Biochemist: The target is the endonuclease domain of the replication-associated protein (Rep) of porcine circovirus 1: PQPHKRWVFTLNNPSEEEKNKIRELPISLFDYFVCGEEGLEEGRTPHLQGFANFAKKQTFNKVKWYFGARCHIEKAKGTDQQNKEYCSKEGHILIECGAP

The starting antibody Fv, with heavy (HC) and light (LC) chains each numbered sequentially, is: VH: EVQLVQSGAEVKKPGSSVKVSCKASGYTADDYSYSWVRQAPGQGLEWMGEIYVHDDETYYAQKFQGRVTITADESTSTAYMELSSLRSEDTAVYYCARMDYGKDPGEYWGQGTLVTVSS VL: NFMLTQPHSVSESPGKTVTISCTRSSGNIRDSLIQWYQQRPGSAPTTVIYRVSDRNSGVPDRFSGSIDSSSNSASLTISGLKTEDEADYYCQSEDFSDDASVFGGGTKLTVL

Predicted complex (target, then binder):
Amino acid sequence: PQPHKRWVFTLNNPSEEEKNKIRELPISLFDYFVCGEEGLEEGRTPHLQGFANFAKKQTFNKVKWYFGARCHIEKAKGTDQQNKEYCSKEGHILIECGAP
Amino acid sequence: EVQLVQSGAEVKKPGSSVKVSCKASGYTADDYSYSWVRQAPGQGLEWMGEIYVHDDETYYAQKFQGRVTITADESTSTAYMELSSLRSEDTAVYYCARMDYGKDPGEYWGQGTLVTVSS
Amino acid sequence: NFMLTQPHSVSESPGKTVTISCTRSSGNIRDSLIQWYQQRPGSAPTTVIYRVSDRNSGVPDRFSGSIDSSSNSASLTISGLKTEDEADYYCQSEDFSDDASVFGGGTKLTVL
Repeated sequence: PQPHKRWVFTLNNPSEEEKNKIRELPISLFDYFVCGEEGLEEGRTPHLQGFANFAKKQTFNKVKWYFGARCHIEKAKGTDQQNKEYCSKEGHILIECGAP
Repeated sequence: EVQLVQSGAEVKKPGSSVKVSCKASGYTADDYSYSWVRQAPGQGLEWMGEIYVHDDETYYAQKFQGRVTITADESTSTAYMELSSLRSEDTAVYYCARMDYGKDPGEYWGQGTLVTVSS
Repeated sequence: NFMLTQPHSVSESPGKTVTISCTRSSGNIRDSLIQWYQQRPGSAPTTVIYRVSDRNSGVPDRFSGSIDSSSNSASLTISGLKTEDEADYYCQSEDFSDDASVFGGGTKLTVL
């Protein structure tokens, strides 16, 4: 697998434990990291929407290791700022560290 | 499930080198790393280094930089650790550990290899 | 670079709860993904906890891991203590600044 520096992830129906593990990730692991909570309104599926610009390139499997096996992950497109805006769009930030 | 079998005990003279092997079986993942950890008699665990196999990145503890070489042969599923310029304080049990990062992540340890350095 | 400091030994009775600490000497424990290993006498280590609080496969749920930022430490907690839990326990963290790992000095757990 070819390592890549910038990744997005989604986690449907996250448990409190799963959210805490995201909050507990080392800040120094990232140049920029943001994770928003979305779908919190009644009738929608709650989910996490996240973006990571890792300090060092990571493989697909390593990223799943960090975020959890249930996460859907993809290589990021767009700038760090664009991804910040996308992950923050519903206004509920689980965690944000570093700078876009 | 991965099982790790290491090469047998060795007795070495100061100034020589040792190369310990670690053969994996029961393969489950495409992305994995091997770590080497040693334990001197009556002492705790000491990290020596690690290799990420598929991107061929290798990391060493500062203490061992220049004396240790960690490699892996994917065709035989075997990792190696070579330590050169041996001294009596290198007498230890040397362990390999393998971390699988795939859909069923887990870390597995070899049985250890005693290396005795004596004159 | 930093060190991880563990108590030399701890003891507790069967059925009780014990906590083993792992204190980071410099920097913030928040920047550590603490792992915990168990080593019984004469045996290779085994991984108990990875990524602070994830139990490795086959590890009973009476083993748990946590972080405490106020004391700059991580903890391994073993509830319902059994005589088979008697072992040495090591914490470990990656040092992301130099891509190396650091082990704590180890803690001998005695079950009396």

Structural biologist: All the structures and binding outcomes we discuss are computed predictions, not measurements.

Biochemist: What does LC D54→Q do?

Structural biologist: It is predicted to be harmless but no help, so the parent, our running best, stays. In CDR-L2, glutamine replaces a salt bridge to target K21 with a hydrogen bond and removes a negative charge near target E17. Those effects may cancel.

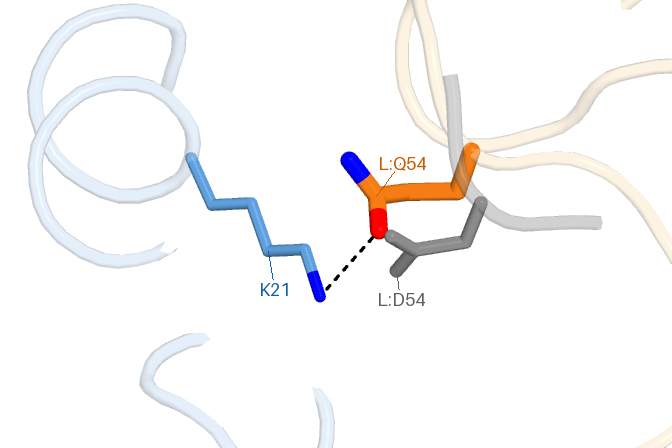
LC D54→Q beside target K21, with the old side chain gray, the new one orange and the target blue. Each close-up shows one of several predicted models, with close polar atoms joined by dashes; the discussion ignores those that don't recur across predictions.

Biochemist: And HC D31→Q?

Structural biologist: Computed binding goes down sharply. This CDR-H1 aspartate hydrogen-bonds to target T59 and rests against target N61. Glutamine may be too long for that spot, but the variant cannot be placed reliably enough to tell.

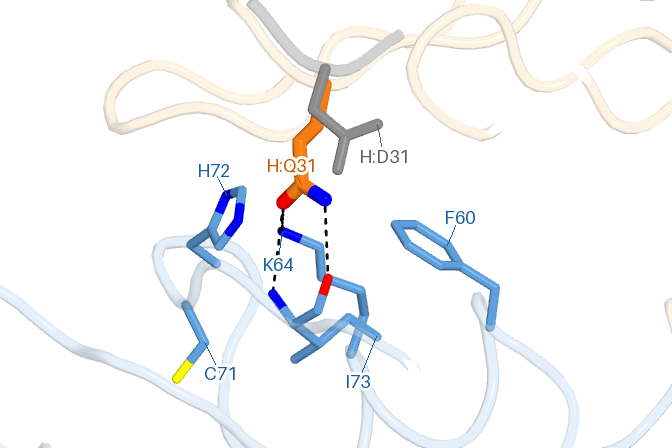
HC D31→Q near target F60, K64 and H72, with the parent overlaid on the new pose.

Biochemist: How about HC D31→L + HC Y101→M + LC Y50→K?

Structural biologist: It is probably a predicted loss. Leucine gives up the hydrogen bond to target T59 and lies against target F60, N61 and K64. Methionine in CDR-H3 keeps only target W65, which the framework lysine now hardly reaches. Any of these could contribute.

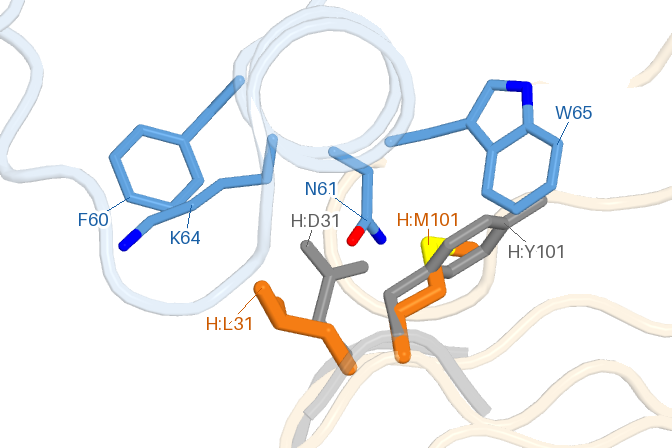
HC D31→L + HC Y101→M near target F60, N61, K64 and W65, with the parent overlaid on the new pose.

Biochemist: What comes of HC H54→V + HC Y101→F + LC S32→Y?

Structural biologist: Computed binding holds level, and the parent stays. Valine trades target P1 for P3 and T59, while the new tyrosine only grazes the surface. Phenylalanine still meets target K62 and W65, suggesting that the hydroxyl at HC 101 is dispensable.

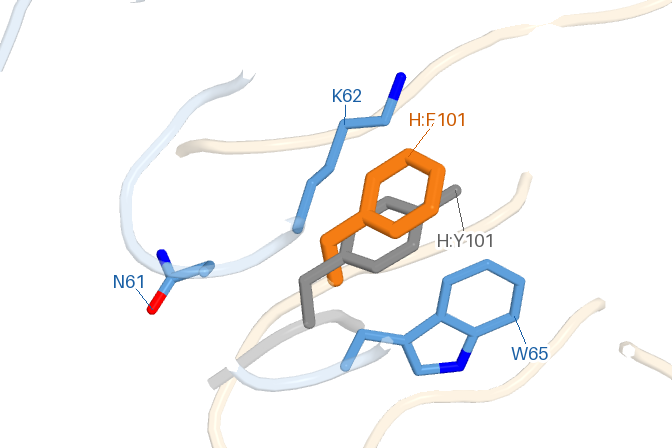
HC Y101→F with target N61, K62 and W65.

Biochemist: And HC Y52→E + HC P105→Y + LC S32→Y?

Structural biologist: The calculation strongly disfavors it. In the parent, HC Y52 hydrogen-bonds to target K62, and HC P105 sits at the edge of target W65. The variant has no dependable binding geometry, so contacts cannot identify the cause.

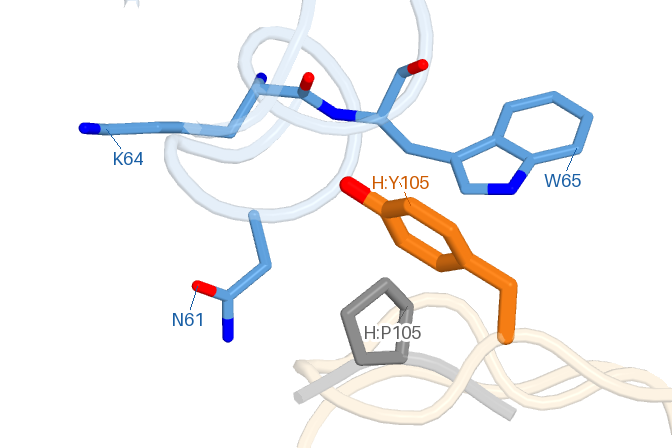
HC P105→Y with target N61, K64 and W65.

Biochemist: What about LC D99→H?

Structural biologist: The prediction is about the same, so it is not kept. The CDR-L3 salt bridge to target K56 becomes a packing contact, while HC D55 pairs with target K62. The original charge pair seems replaceable.

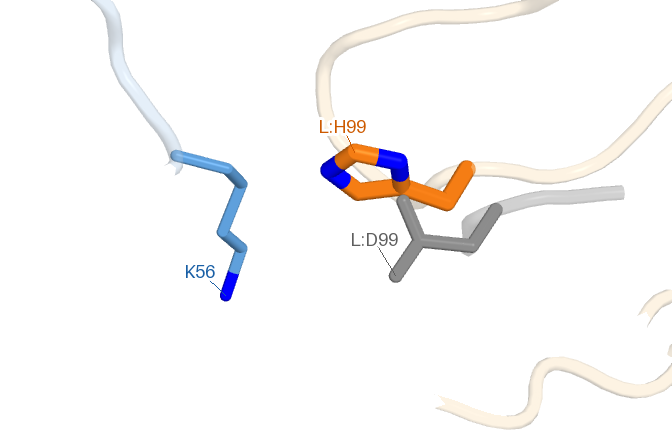
LC D99→H beside target K56.

Biochemist: How does HC M99→F + LC R30→K fare?

Structural biologist: The modelled interface deteriorates. Phenylalanine keeps methionine's contact with target W65, but lysine loses the CDR-L1 arginine's hydrogen bonds to the backbone of target R23, E24 and L25. Arginine's broad guanidinium group can span neighboring carbonyls more readily than lysine's amine. That is a plausible cause, although the mutations come together.

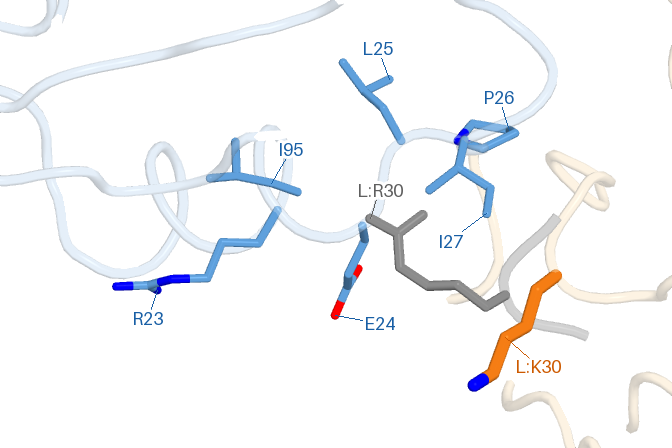
LC R30→K with target R23 through I27.

Biochemist: And HC D30→F + LC R30→L + LC Y50→V?

Structural biologist: Computed binding goes down. Phenylalanine settles against target P1, but leucine's side chain cannot donate arginine's hydrogen bonds, and valine falls short of target W65. Either loss could matter.

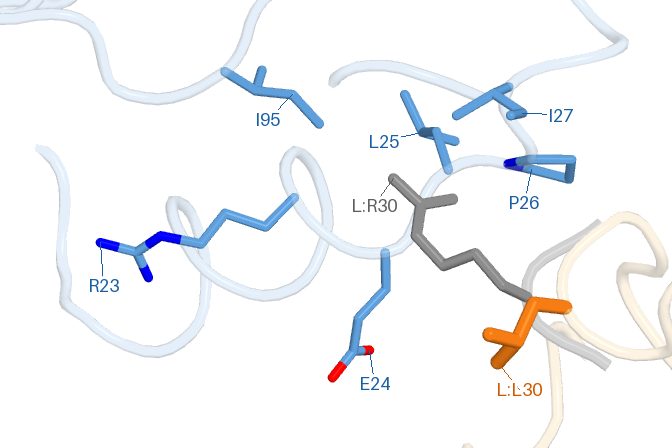
LC R30→L with target R23 through I27.

Biochemist: What happens with LC D31→Y + LC Q35→K?

Structural biologist: That is a predicted gain, and it becomes the parent. Aspartate's side chain bonds to the backbone of target I27 and S28, whereas tyrosine leans on I27 and bonds to S28 through its own backbone. LC R30 adds a main-chain bond to target I27, and the new lysine has no lasting target contact. The loop may sit better, but neither mutation can be credited alone.

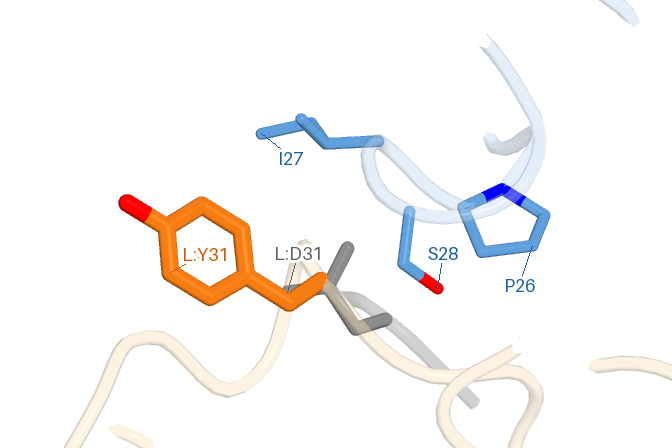
LC D31→Y with target P26, I27 and S28.

Biochemist: And LC S32→G?

Structural biologist: Computed binding goes up, and glycine is carried forward. Both residues only brush target P26, and LC R30 even loses its bond to target E24, so contacts do not explain the gain. Glycine may let CDR-L1 adopt a less strained shape.

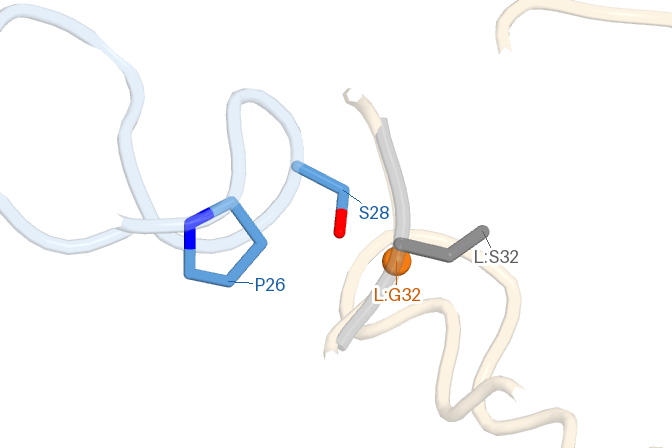
LC S32→G with target P26 and S28.

Biochemist: What about HC Y52→Q + HC P105→F + LC D99→W?

Structural biologist: The calculation is indifferent, and the parent stands. Glutamine hydrogen-bonds to target K62, phenylalanine takes over proline's contact with target W65, and tryptophan abandons the salt bridge to target K56. Gains and losses may balance.

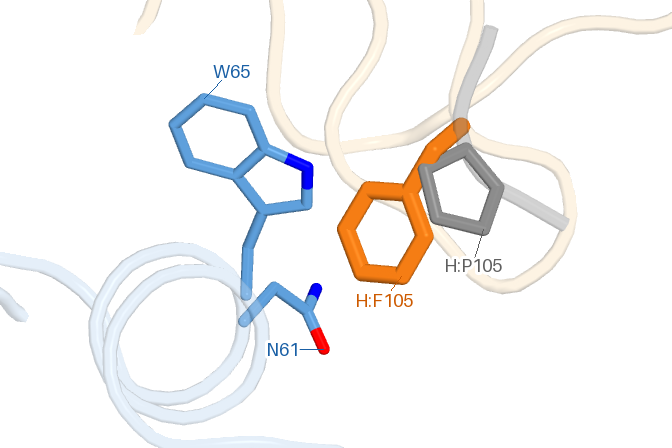
HC P105→F with target N61 and W65.

Biochemist: How does HC Y101→F + LC Y31→N + LC L33→F do?

Structural biologist: The modelled interface improves slightly, making this the parent. Where leucine meets only target P26, LC F33 also reaches target L25, W65 and Y66, a hydrophobic patch that should suit a ring. Asparagine keeps the backbone bonds to target S28, and HC F101 stays against target K62 and W65. The wider packing may be responsible, though no variant isolates it.

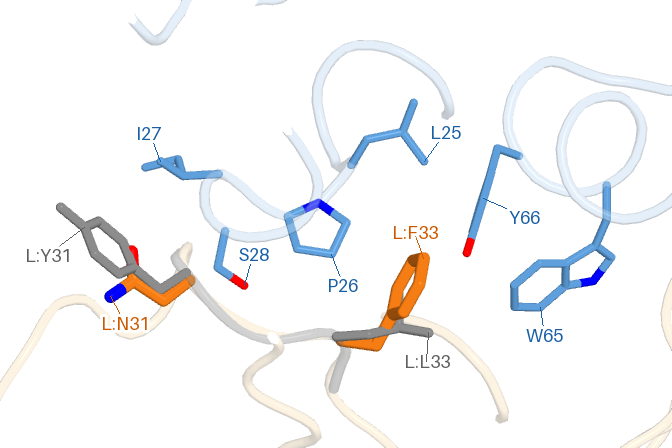
LC L33→F + LC Y31→N with target L25 through S28, W65 and Y66.

Biochemist: And HC P105→M + LC R30→E + LC N31→L?

Structural biologist: It brings a large predicted loss, with no trustworthy placement on the target. The parent residues touch target W65 and hold the target backbone between R23 and S28. Glutamate would be expected to repel the carbonyls that arginine binds, but the other mutations may share the blame.

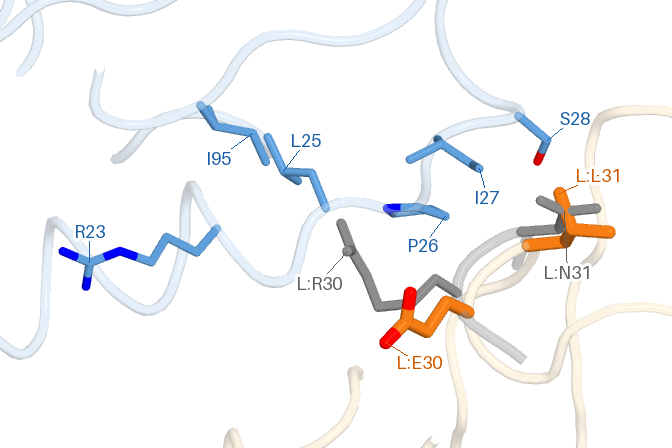
LC R30→E + LC N31→L with target R23, L25, I27 and S28.

Biochemist: What does HC D30→N + LC G32→F give?

Structural biologist: It is predicted to be very harmful, and no reliable complex emerges. The parent residues only skim target N61 and P26, respectively, so their contacts explain little. A ring might disturb the glycine-containing loop, yet tyrosine is tolerated there in an earlier variant, so bulk alone is not a sufficient explanation.

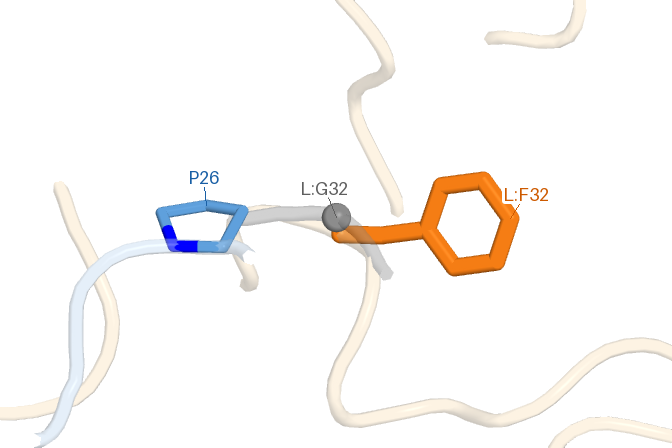
LC G32→F beside target P26.

Biochemist: And LC F96→Y?

Structural biologist: Computed binding hardly moves, so phenylalanine stays. Either CDR-L3 ring lies against target S28 and L29, with the same backbone bond to S28. The hydroxyl appears to add little.

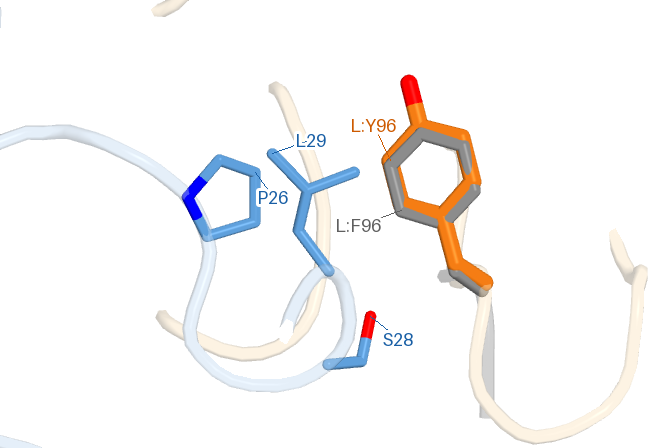
LC F96→Y with target P26, S28 and L29.

Biochemist: What about HC Y52→D?

Structural biologist: It comes out neutral in the calculation and is not adopted. Aspartate loses the CDR-H2 ring's contact with target K62 without pairing with that lysine, and the HC D55 salt bridge goes too. This part of the interface seems forgiving.

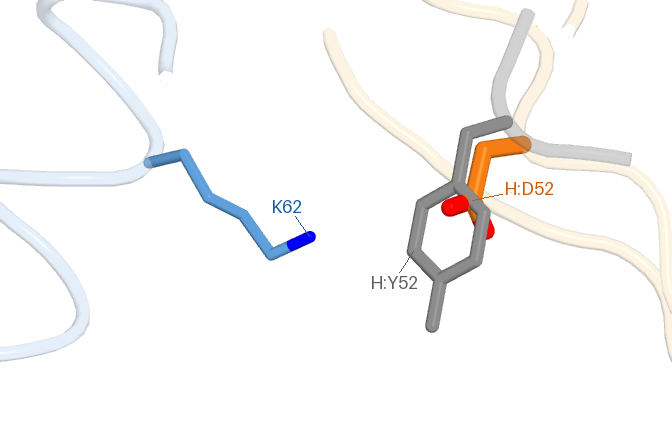
HC Y52→D beside target K62.

Biochemist: How about HC F101→P + LC N28→V + LC F33→W?

Structural biologist: The modelled interface deteriorates badly. Proline loses target K62, while both the new tryptophan and HC P105 lose target W65. Valine, like asparagine, scarcely reaches target I27. Proline may distort CDR-H3, or tryptophan may be too large for its patch.

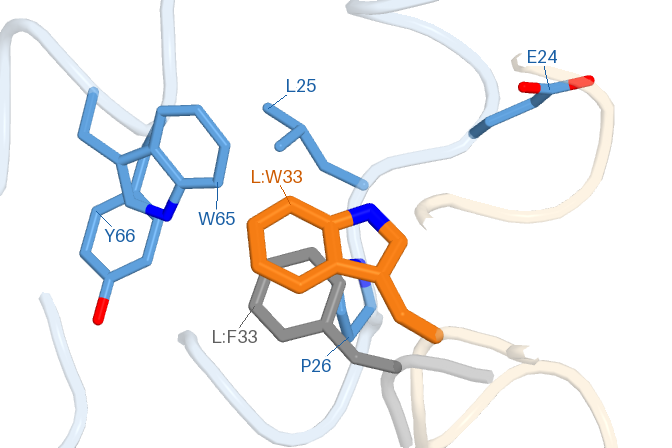
LC F33→W with target L25, P26, W65 and Y66.

Biochemist: And HC D31→T + HC F101→L + LC D54→Y?

Structural biologist: There is no clear predicted change, so the parent stays. Threonine still touches target N61 but drops aspartate's hydrogen bonds, and leucine keeps only target W65. Tyrosine swaps the salt bridge for packing against target E17 and K21 and hydrogen bonds to their backbone, which may compensate.

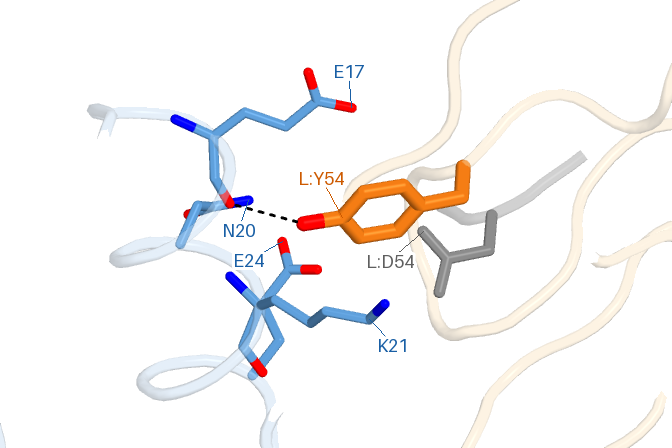
LC D54→Y with target E17, N20, K21 and E24.

Biochemist: Which design is best overall?

Structural biologist: The one carrying HC Y101→F + LC D31→N + LC S32→G + LC L33→F + LC Q35→K. Its computed binding is far better than the start's, and its interface is confidently modelled: VH: EVQLVQSGAEVKKPGSSVKVSCKASGYTADDYSYSWVRQAPGQGLEWMGEIYVHDDETYYAQKFQGRVTITADESTSTAYMELSSLRSEDTAVYYCARMDFGKDPGEYWGQGTLVTVSS VL: NFMLTQPHSVSESPGKTVTISCTRSSGNIRNGFIKWYQQRPGSAPTTVIYRVSDRNSGVPDRFSGSIDSSSNSASLTISGLKTEDEADYYCQSEDFSDDASVFGGGTKLTVL

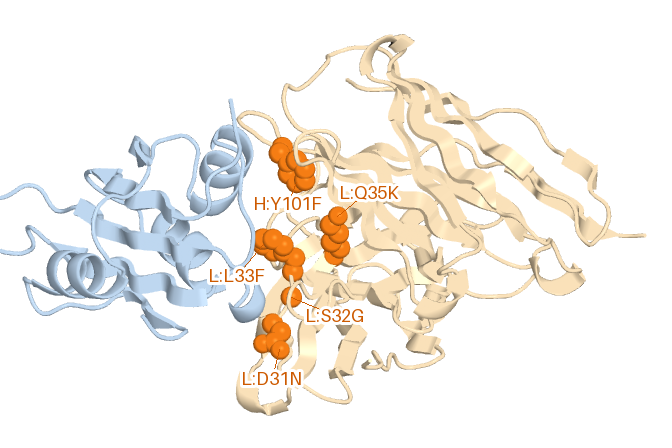
The final complex, with the target pale blue, the binder pale orange and side chains that differ from the start as orange spheres.

Biochemist: What does this target want from a binder?

Structural biologist: The predictions favor a CDR-L1 that hydrogen-bonds to the exposed target backbone from R23 to S28. That means arginine at LC 30, since every variant replacing it fares worse, though always alongside other mutations. LC 31 can work through its own backbone as tyrosine or asparagine. Glycine at LC 32 is the only predicted gain traced to a single mutation.

They also favor nonpolar side chains around target W65: phenylalanine at LC 33, which also covers target L25, P26 and Y66, supported by HC M99, HC F101, HC P105 and LC Y50. Phenylalanine or tyrosine at LC 96 covers target L29, and a short polar residue at HC 31 suits target T59 and N61.

The salt bridges to target K21, K56 and K62 appear exchangeable. The calculation disfavors glutamine at HC 31 and, with less certainty about the cause, combinations that put proline at HC 101, tryptophan at LC 33 or phenylalanine at LC 32.